# Binding an arginine-bearing loop of Lethal(3)malignant brain tumor-like protein 3

An arginine sits in a loop of Lethal(3)malignant brain tumor-like protein 3, a lone positive charge between two prolines, with a valine and a phenylalanine close by. That loop and its surroundings are the site for an antibody Fv.

Target sequence: MKLEVVDPRVPFLIRVASISEVKGHQVRVSFDGWPDELAVWMDDDSPDIHPVGWCLKTGHPLEPPLSEYHWV

Starting Fv: VH: QVQLQQSGAEVKKPGESLKISCEASGYTSKKPFIGWVRQMPGKGLEWMGIIYINLGLTRYSPPFQGQVTITADRSITTAYLEWSSLKASDTAMYYCARVKVENELLTVDPWGQGTLVTVSS VL: DIQMTQSPDSLAVSLGERATINCESSQTLLFLPLNLDELAWYQQKPGQPPKLLISWASTRASGVPDRFSGSGSGTSFTLTISSLQAEDVAVYYCQQLFRYPYTFGQGTRLEIK

Predicted complex (target, then binder):
């Protein structure tokens, strides 16, 4: 399931992410194009987790996956 | 080039309200993120918070959460820093600065000239 | 929050000599996917706003003289002025841009001896 999630480093950016695990009321959020070791655990009701289409609806920029940038 | 023009110096008394401004020009930025920085007299720089002007979405540094309000007017590409009730400890120089974000890389440049706020009883 | 500590708090250097200012972070600033440290250096002259000198630990901003250089990685960073000029009298700040809130070092005052 794709989501639009606030960037954990830069909280005024929103990125495409997926849930890779669920543990109680916590979800493991994996950002598209990021290495798996950078995935973060978040509460399932976090205000920083948005459904697909949220950026389009609100006009907030949606950041591309890092794979569209030159990774080192 | 992006330029940031801040409102003029203010002299206020405790308990008064104040709203200072930072107008961005140069119109080439598609993501107008503006940060606010406080510098108390003789002290260093303190990050206060950031706003995305187009949506008015804000994030504060913890010490400033609930102490000041950052707002924006998209139509004139302007960010504001606002106090509902000033304290003497709010006496400081206040800078705005553009935060440019590209590919997870951040740059804070340019900076406004600063707005000196003096609060004395 | 990431704490940023500068050293020394102040220094005096003769014209034409090398000045070295250190900055240490409480956590790594290296963003591994891009292999770049999110650290900036600023110069603030009396009565002026801060001016960006260095981005990403070592990249000089446009218009910054070659005598300014940045180095270091991870948690330890250095600003070097290779041949001090009179106009370099200022306070220098480092700032981490790795994790919000983007904290500054306490500043280093540089004077002519």
């Amino acid at each position: 399931m794709k989501l639009e999630v606030v960037d954990p480093r830069v909280p005024f950016l929103i990125r495409v992410a997926s849930i890779s695990e669920v543990k109680g009321h916590q979800v493991r959020v994996s950002f598209d194009g990021w290495p798996d070791e950078l995935a973060v655990w978040m509460d399932d009701d976090s205000p920083d987790i948005h459904p697909v289409g949220w950026c389009l609806k609100t006009g907030h920029p949606l950041e591309p996956p890092l794979s569209e940038y030159h990774w080192v | 080039q992006v330029q940031l023009q801040q409102s003029g110096a203010e002299v206020k008394k405790p308990g008064e309200s104040l709203k200072i401004s930072c107008e961005a020009s140069g119109y080439t930025s598609k993501k107008p993120f503006i940060g606010w920085v406080r510098q108390m007299p003789g002290k260093g720089l303190e990050w206060m918070g950031i706003i995305y002007i187009n949506l008015g979405l804000t994030r504060y540094s913890p010490p400033f959460q609930g102490q000041v309000t950052i707002t924006a007017d998209r139509s004139i590409t302007t960010a504001y820093l606002e106090w509902s009730s000033l304290k003497a400890s709010d006496t400081a120089m206040y800078y705005c600065a553009r935060v440019k974000v590209e590919n997870e890389l951040l740059t804070v440049d340019p900076w406004g000239q600063g707005t000196l706020v003096t609060v004395s009883s | 929050d990431i704490q940023m500590t500068q050293s020394p708090d102040s220094l005096a250097v003769s014209l034409g000599e090398r000045a070295t200012i250190n900055c240490e972070s409480s956590q790594t600033l290296l963003f591994l996917p891009l292999n770049l440290d999110e650290l900036a250096w600023y110069q603030q002259k009396p009565g002026q706003p801060p001016k960006l000198l260095i981005s990403w630990a070592s990249t000089r901003a446009s218009g910054v003289p070659d005598r300014f250089s940045g180095s270091g990685s991870g948690t330890s960073f250095t600003l070097t002025i290779s041949s001090l000029q009179a106009e370099d009298v200022a306070v220098y700040y480092c700032q981490q841009l790795f994790r919000y809130p983007y904290t500054f070092g306490q500043g280093t005052r540089l004077e002519i001896k």

Numbering is sequential along each chain. Binder residues always carry VH or VL, and all others belong to the target. Every structure here is computed rather than measured, and each effect rests on a prediction of how well the two proteins fit together.

At the start, the arginine, R9, forms salt bridges with VH E104 and VL E38, and hydrogen bonds with CDR-L3. F12 lies against VH F33, VH I50, VH V99, VH V101 and VL Y102. Farther out, VH R59 pairs with D48 and VH K31 with E63. Each variant is compared with the template, the best design up to that point.

## 1. CDR-H3 and CDR-L1

Combining VH N103D, VH L106F and VL E38D greatly reduces predicted binding. In the template, VH N103 grazes L66, VH L106 rests on V10 and VL E38 pairs with R9. The variant cannot be placed reliably, so its contacts are unknown. A phenyl ring may crowd V10, but the three swaps cannot be separated.

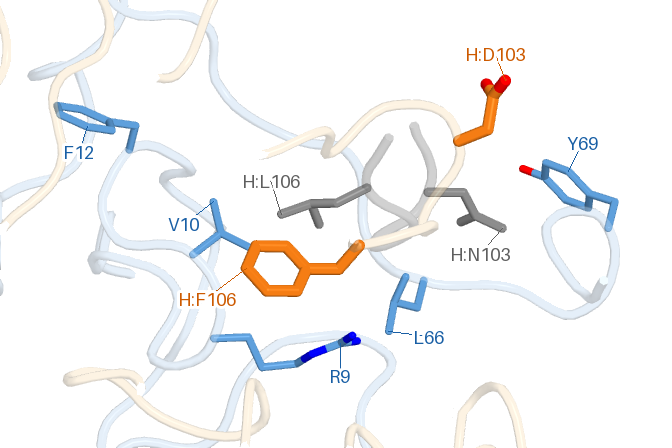
VH L106F and VH N103D near R9, V10, F12 and L66, with old side chains gray, new ones orange and target residues blue. In every panel, a dashed line is a polar contact in that particular model; the discussion ignores those that don't recur across predictions.

## 2. CDR-L3

With VL L97Q alone, the Fv is expected to be a weaker binder. VL L97 hydrogen-bonds to R9 through its backbone, which glutamine could also do, yet no dependable binding geometry emerges. Perhaps the leucine side chain helps hold CDR-L3 in shape.

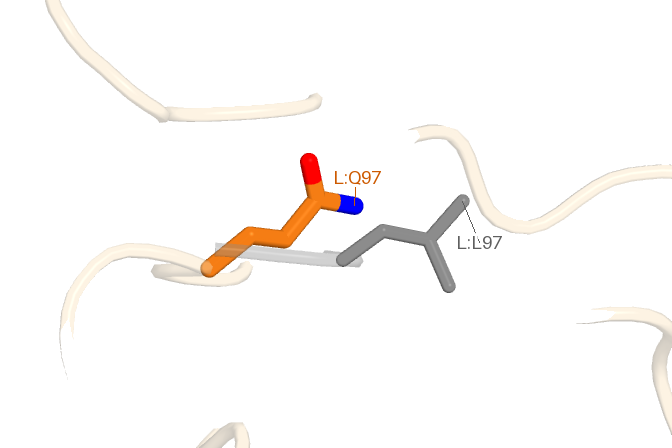
VL L97Q, with no target residue near enough to be drawn.

## 3. CDR-H2 and CDR-L1

The variant with VH Y52S, VH R59V and VL F31D scores far below the template. VH Y52 covers H60 and P61, VH R59 engages P11 and D48, and VL F31 lies against R9 and L66. Their replacements are all smaller, and the modelled arrangement becomes uncertain. Giving up two rings and a salt bridge together probably removes too much support.

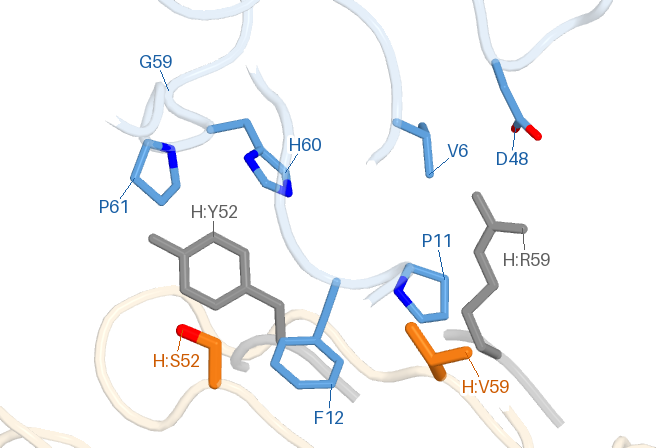
VH R59V and VH Y52S near P11, F12, D48, H60 and P61.

## 4. CDR-H1 and CDR-H2

An Fv carrying VH F33Y, VH Y52N and VH L55Q is predicted to bind more weakly. VH Y33 keeps F12 but loses L13, and VH N52 only brushes P61 where the tyrosine covered both H60 and P61. VH Q55 extends the leucine's H60 contact to G59 and P61, hydrogen-bonding to the G59 backbone. That gain may not repay the lost aromatic surface.

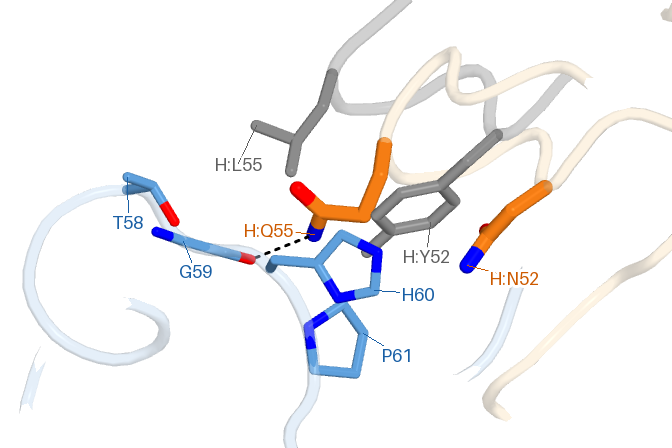
VH L55Q and VH Y52N beside G59, H60 and P61.

## 5. The three VH loops

Together, VH K31R, VH L57Y and VH L106E are expected to reduce affinity. VH R31 keeps the lysine's contacts with P61 and E63. VH Y57, replacing a leucine that hardly reaches H60, meets F12 and H60 and hydrogen-bonds to the P11 backbone. VH E106, however, largely gives up V10, and VH E104 loses its salt bridge to R9. A charge facing nonpolar V10 is a plausible liability.

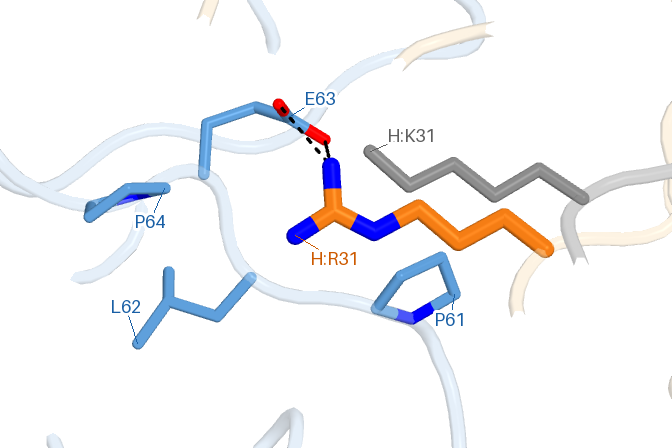
VH K31R beside P61 and E63.

## 6. CDR-H2

VH L57E on its own scores below the template. The glutamate turns a glancing contact with H60 into a hydrogen bond, while VH V101 loses F12 and VH E104 loses W34. A carboxylate gives up bound water to make such a bond, so the net gain may be too small to offset those losses.

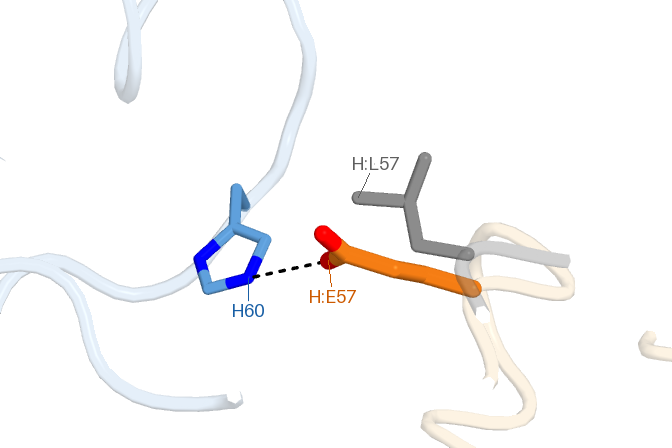
VH L57E next to H60.

## 7. CDR-H3, CDR-L1 and CDR-L3

After VH E104I, VL N35T and VL F98D, predicted binding is reduced. VH I104 still touches R15 and W34 but cannot replace the glutamate's salt bridges to R9 and R15. VL D98 trades packing and a backbone hydrogen bond with R9 for a salt bridge, and VL position 35 stays out of contact. VL Y100 and VL Y102 also lose their hydrogen bonds to R9, suggesting that one new ion pair cannot stand in for the network.

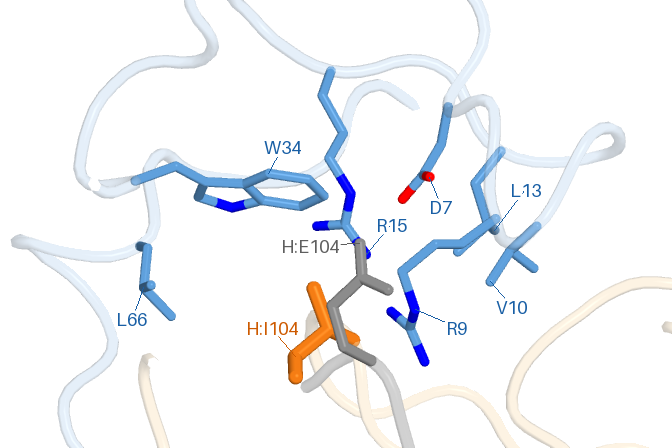
VH E104I among D7, R9, R15, W34 and L66.

## 8. CDR-H2, CDR-H3 and CDR-L1

With VH Y52W, VH K100D and VL E38D, the Fv is predicted to bind more tightly, and it becomes the template. VH W52 lies on F12 instead of H60 and P61, and VH L57 and VH R59 join it there. The shorter VL D38 keeps the R9 salt bridge, while VH position 100 has no lasting contact before or after. Fuller enclosure of F12 could explain the gain, as could a more negative charge facing the target's arginines.

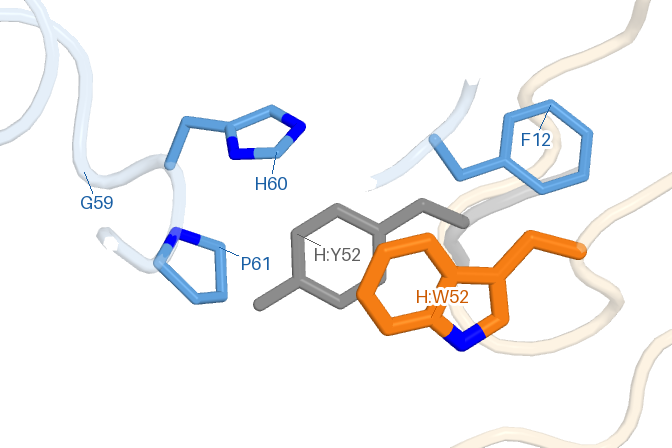
VH Y52W with F12, H60 and P61.

## 9. CDR-H3

The single swap VH L106I is expected to enhance affinity and is carried forward. Both isomers lie against R9 and V10, and the only added contact is between VL R99 and P8. The contacts explain little, though isoleucine branches nearer the backbone and may fit more snugly or steady the loop.

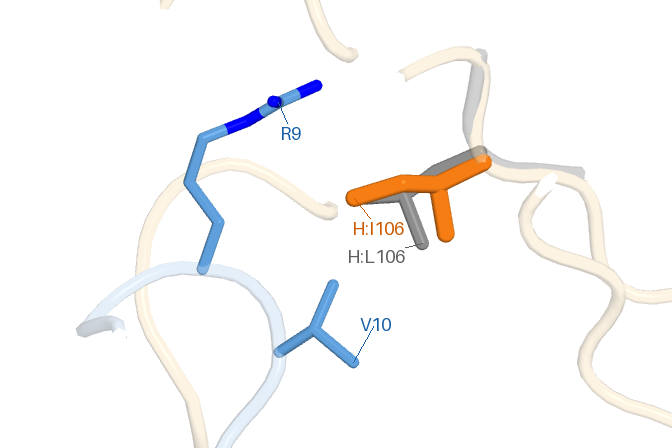
VH L106I against R9 and V10.

## 10. CDR-H1, CDR-H3 and CDR-L1

Introducing VH F33D, VH N103E and VL L32K is expected to give a much weaker binder. VH E103, previously out of contact, hydrogen-bonds to the S67 backbone, and VL K32 exchanges packing on P35 and E37 for a salt bridge with E37. But VH D33 scarcely reaches F12, where the phenylalanine covered both V10 and F12, and VH K31 parts from E63. Putting an acid against this hydrophobic patch is the likeliest cost.

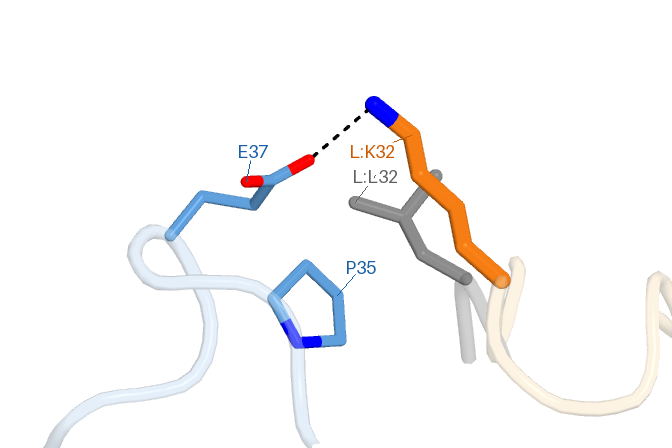
VL L32K beside P35 and E37.

## 11. CDR-H1, CDR-H2 and CDR-L1

VH F33M, VH L57Y and VL P33L leave predicted binding about unchanged, so the template stays. VH M33 preserves the contacts with V10 and F12, and VH Y57 adds H60 to F12. VL L33 keeps P35 but exchanges L38 and L66 for W34. These positions seem to accept other uncharged, largely nonpolar side chains, although opposing effects could be cancelling.

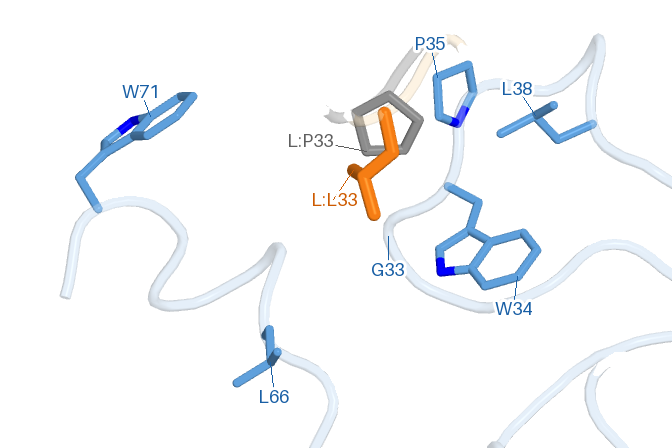
VL P33L near W34, P35, L38 and L66.

## 12. CDR-H2, CDR-L1 and CDR-L3

Predicted binding is sharply reduced by VH L57F, VL D38V and VL R99L. VH F57 keeps F12 and adds H60, much as tyrosine does, and VL L99 retains the arginine's contact with P8. VL V38 leaves the interface, and the salt bridge to R9 goes with it. This is the only contact lost, making it the leading suspect.

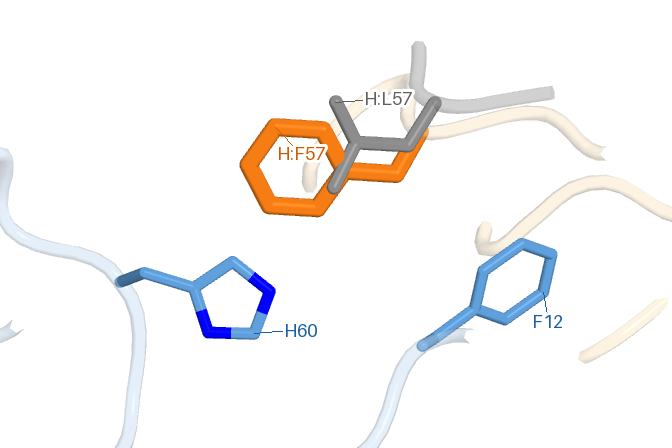
VH L57F beside F12 and H60.

## 13. CDR-H1, CDR-H2 and CDR-L2

The combination of VH F33Y, VH L57E and VL A57G scores above the template and replaces it. VH Y33 keeps V10 and F12, and VL position 57 remains out of contact. VH E57 hydrogen-bonds to H60 while retaining the leucine's contact with F12, which it lacks in variant 6. Both VH swaps appear earlier in lower-scoring variants, so their value may depend on neighbors such as VH W52, or the VL glycine may help indirectly.

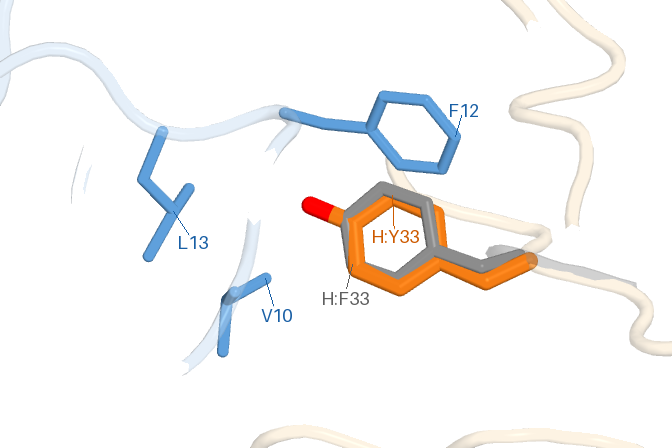
VH F33Y near V10, F12 and L13.

## 14. CDR-H2, CDR-L1 and CDR-L3

With VH I50N, VL L32V and VL F98M, the Fv is predicted to bind more weakly. VH N50 still meets F12, but with a polar amide. The shorter VL V32 keeps P35 and loses E37, and VL M98 lies on R9 where the template's phenylalanine lies on L38. Each swap trims nonpolar surface, and the costs may add up.

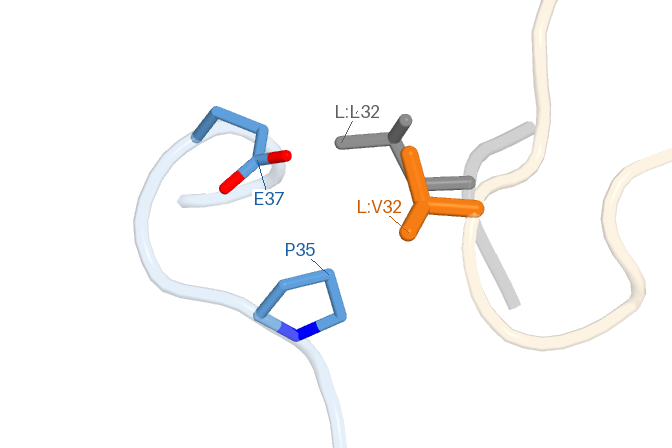
VL L32V near P35 and E37.

## 15. CDR-H2, CDR-L1 and CDR-L3

VH T58Y, VL D38Y and VL Y100F together are expected to reduce affinity. VH position 58 only skims F12 either way, and VL F100 keeps the tyrosine's P11 contact and backbone hydrogen bond with P8. VL Y38 lies against R9 and hydrogen-bonds to it, but the salt bridge is gone, as is the backbone bond from VH E104. A neutral partner appears to serve R9 less well than an acid.

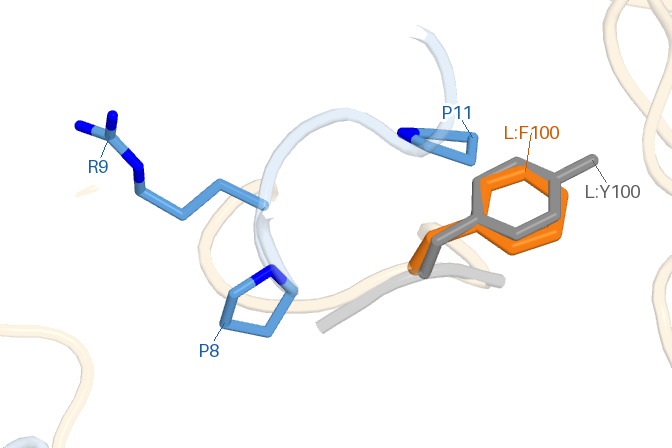
VL Y100F with P8, R9 and P11.

## 16. CDR-H3, CDR-L1 and CDR-L3

The variant bearing VH N103D, VL D38E and VL F98G scores below the template. VH position 103 stays clear of the target, and the restored VL E38 still pairs with R9. VL G98 gives up L38 and only grazes P8 and R9, while VL R99 loses P8. Removing the ring may both uncover L38 and loosen CDR-L3.

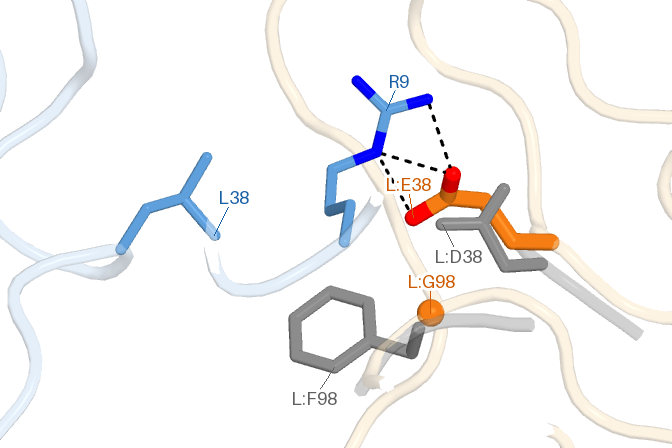
VL F98G and VL D38E near R9 and L38.

## 17. CDR-H1, CDR-L1 and CDR-L3

Making VH Y33F, VL L30F and VL L97G is expected to yield a weaker binder. VH F33 covers V10 and F12 as the tyrosine does, VL F30 loses a faint contact with L38, and VL position 97 remains marginal to R9. The clearer change is indirect, as VH I106 leaves both R9 and V10. As in variant 2, VL L97 may have a supporting role.

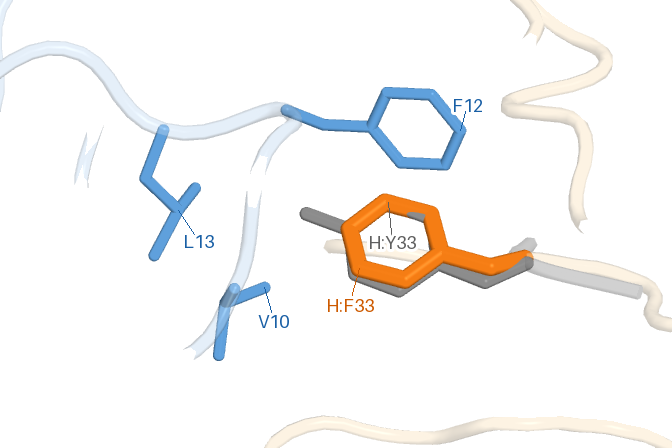
VH Y33F near V10, F12 and L13.

## 18. CDR-H2 and CDR-L1

With VH R59W, VL L34H and VL D38A, predicted binding is greatly reduced. In the template, VH R59 touches P11 and pairs with D48, VL D38 pairs with R9, and VL L34 has no persistent contact. The variant has no trustworthy placement, plausibly because neither tryptophan nor alanine can sustain those salt bridges.

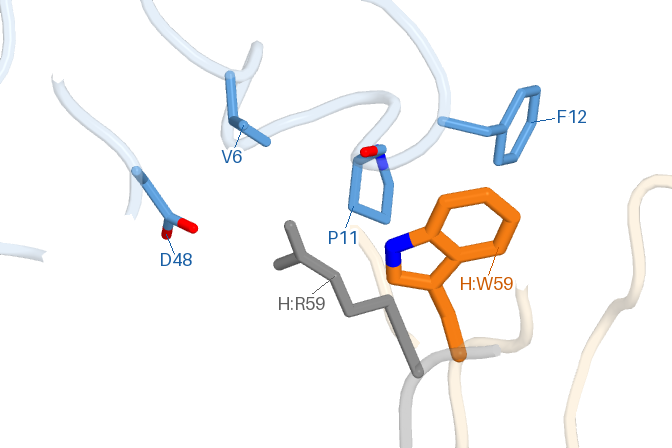
VH R59W near V6, P11, F12 and D48.

## The resulting Fv

Variant 13 is the best design overall. It carries VH F33Y, VH Y52W, VH L57E, VH K100D, VH L106I, VL E38D and VL A57G. It is predicted to bind much more tightly than the starting Fv, with moderate confidence in the modelled interface.

Final Fv: VH: QVQLQQSGAEVKKPGESLKISCEASGYTSKKPYIGWVRQMPGKGLEWMGIIWINLGETRYSPPFQGQVTITADRSITTAYLEWSSLKASDTAMYYCARVDVENELITVDPWGQGTLVTVSS VL: DIQMTQSPDSLAVSLGERATINCESSQTLLFLPLNLDDLAWYQQKPGQPPKLLISWGSTRASGVPDRFSGSGSGTSFTLTISSLQAEDVAVYYCQQLFRYPYTFGQGTRLEIK

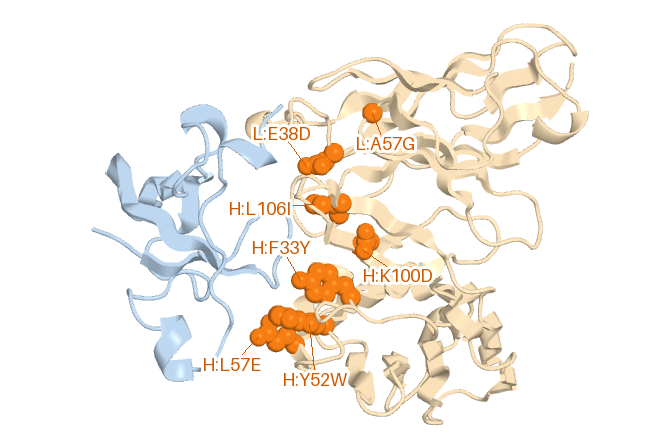
The whole final complex, with the target pale blue, the binder pale orange and side chains that differ from the start as orange spheres.

## What the target asks of a binder

The predictions favor a binder that meets R9 with acids and covers V10 and F12 with nonpolar surface. VL D38 and VH E104 supply the acids, the latter also pairing with R15, while VL Y100 and VL Y102 hydrogen-bond to the loop's backbone. Around V10 and F12, the preferred set is VH Y33, VH I50, VH W52 and VH I106, of which only VH I106 has a benefit shown by a single swap.

At the edges, the predictions favor keeping VH R59 opposite D48 and the nonpolar VL F31, VL L32 and VL F98 across the patch from W34 to L38. VL L97 is worth retaining despite its slight contact, and an acid at VH position 57 suits H60 only in some settings.

The changes to avoid, judged mostly from combined swaps, are neutralizing the partners of R9 or D48, placing acids at VH positions 33 and 106, and shrinking the interface's aromatic rings to small side chains. New polar contacts at the rim are not expected to make up for those losses.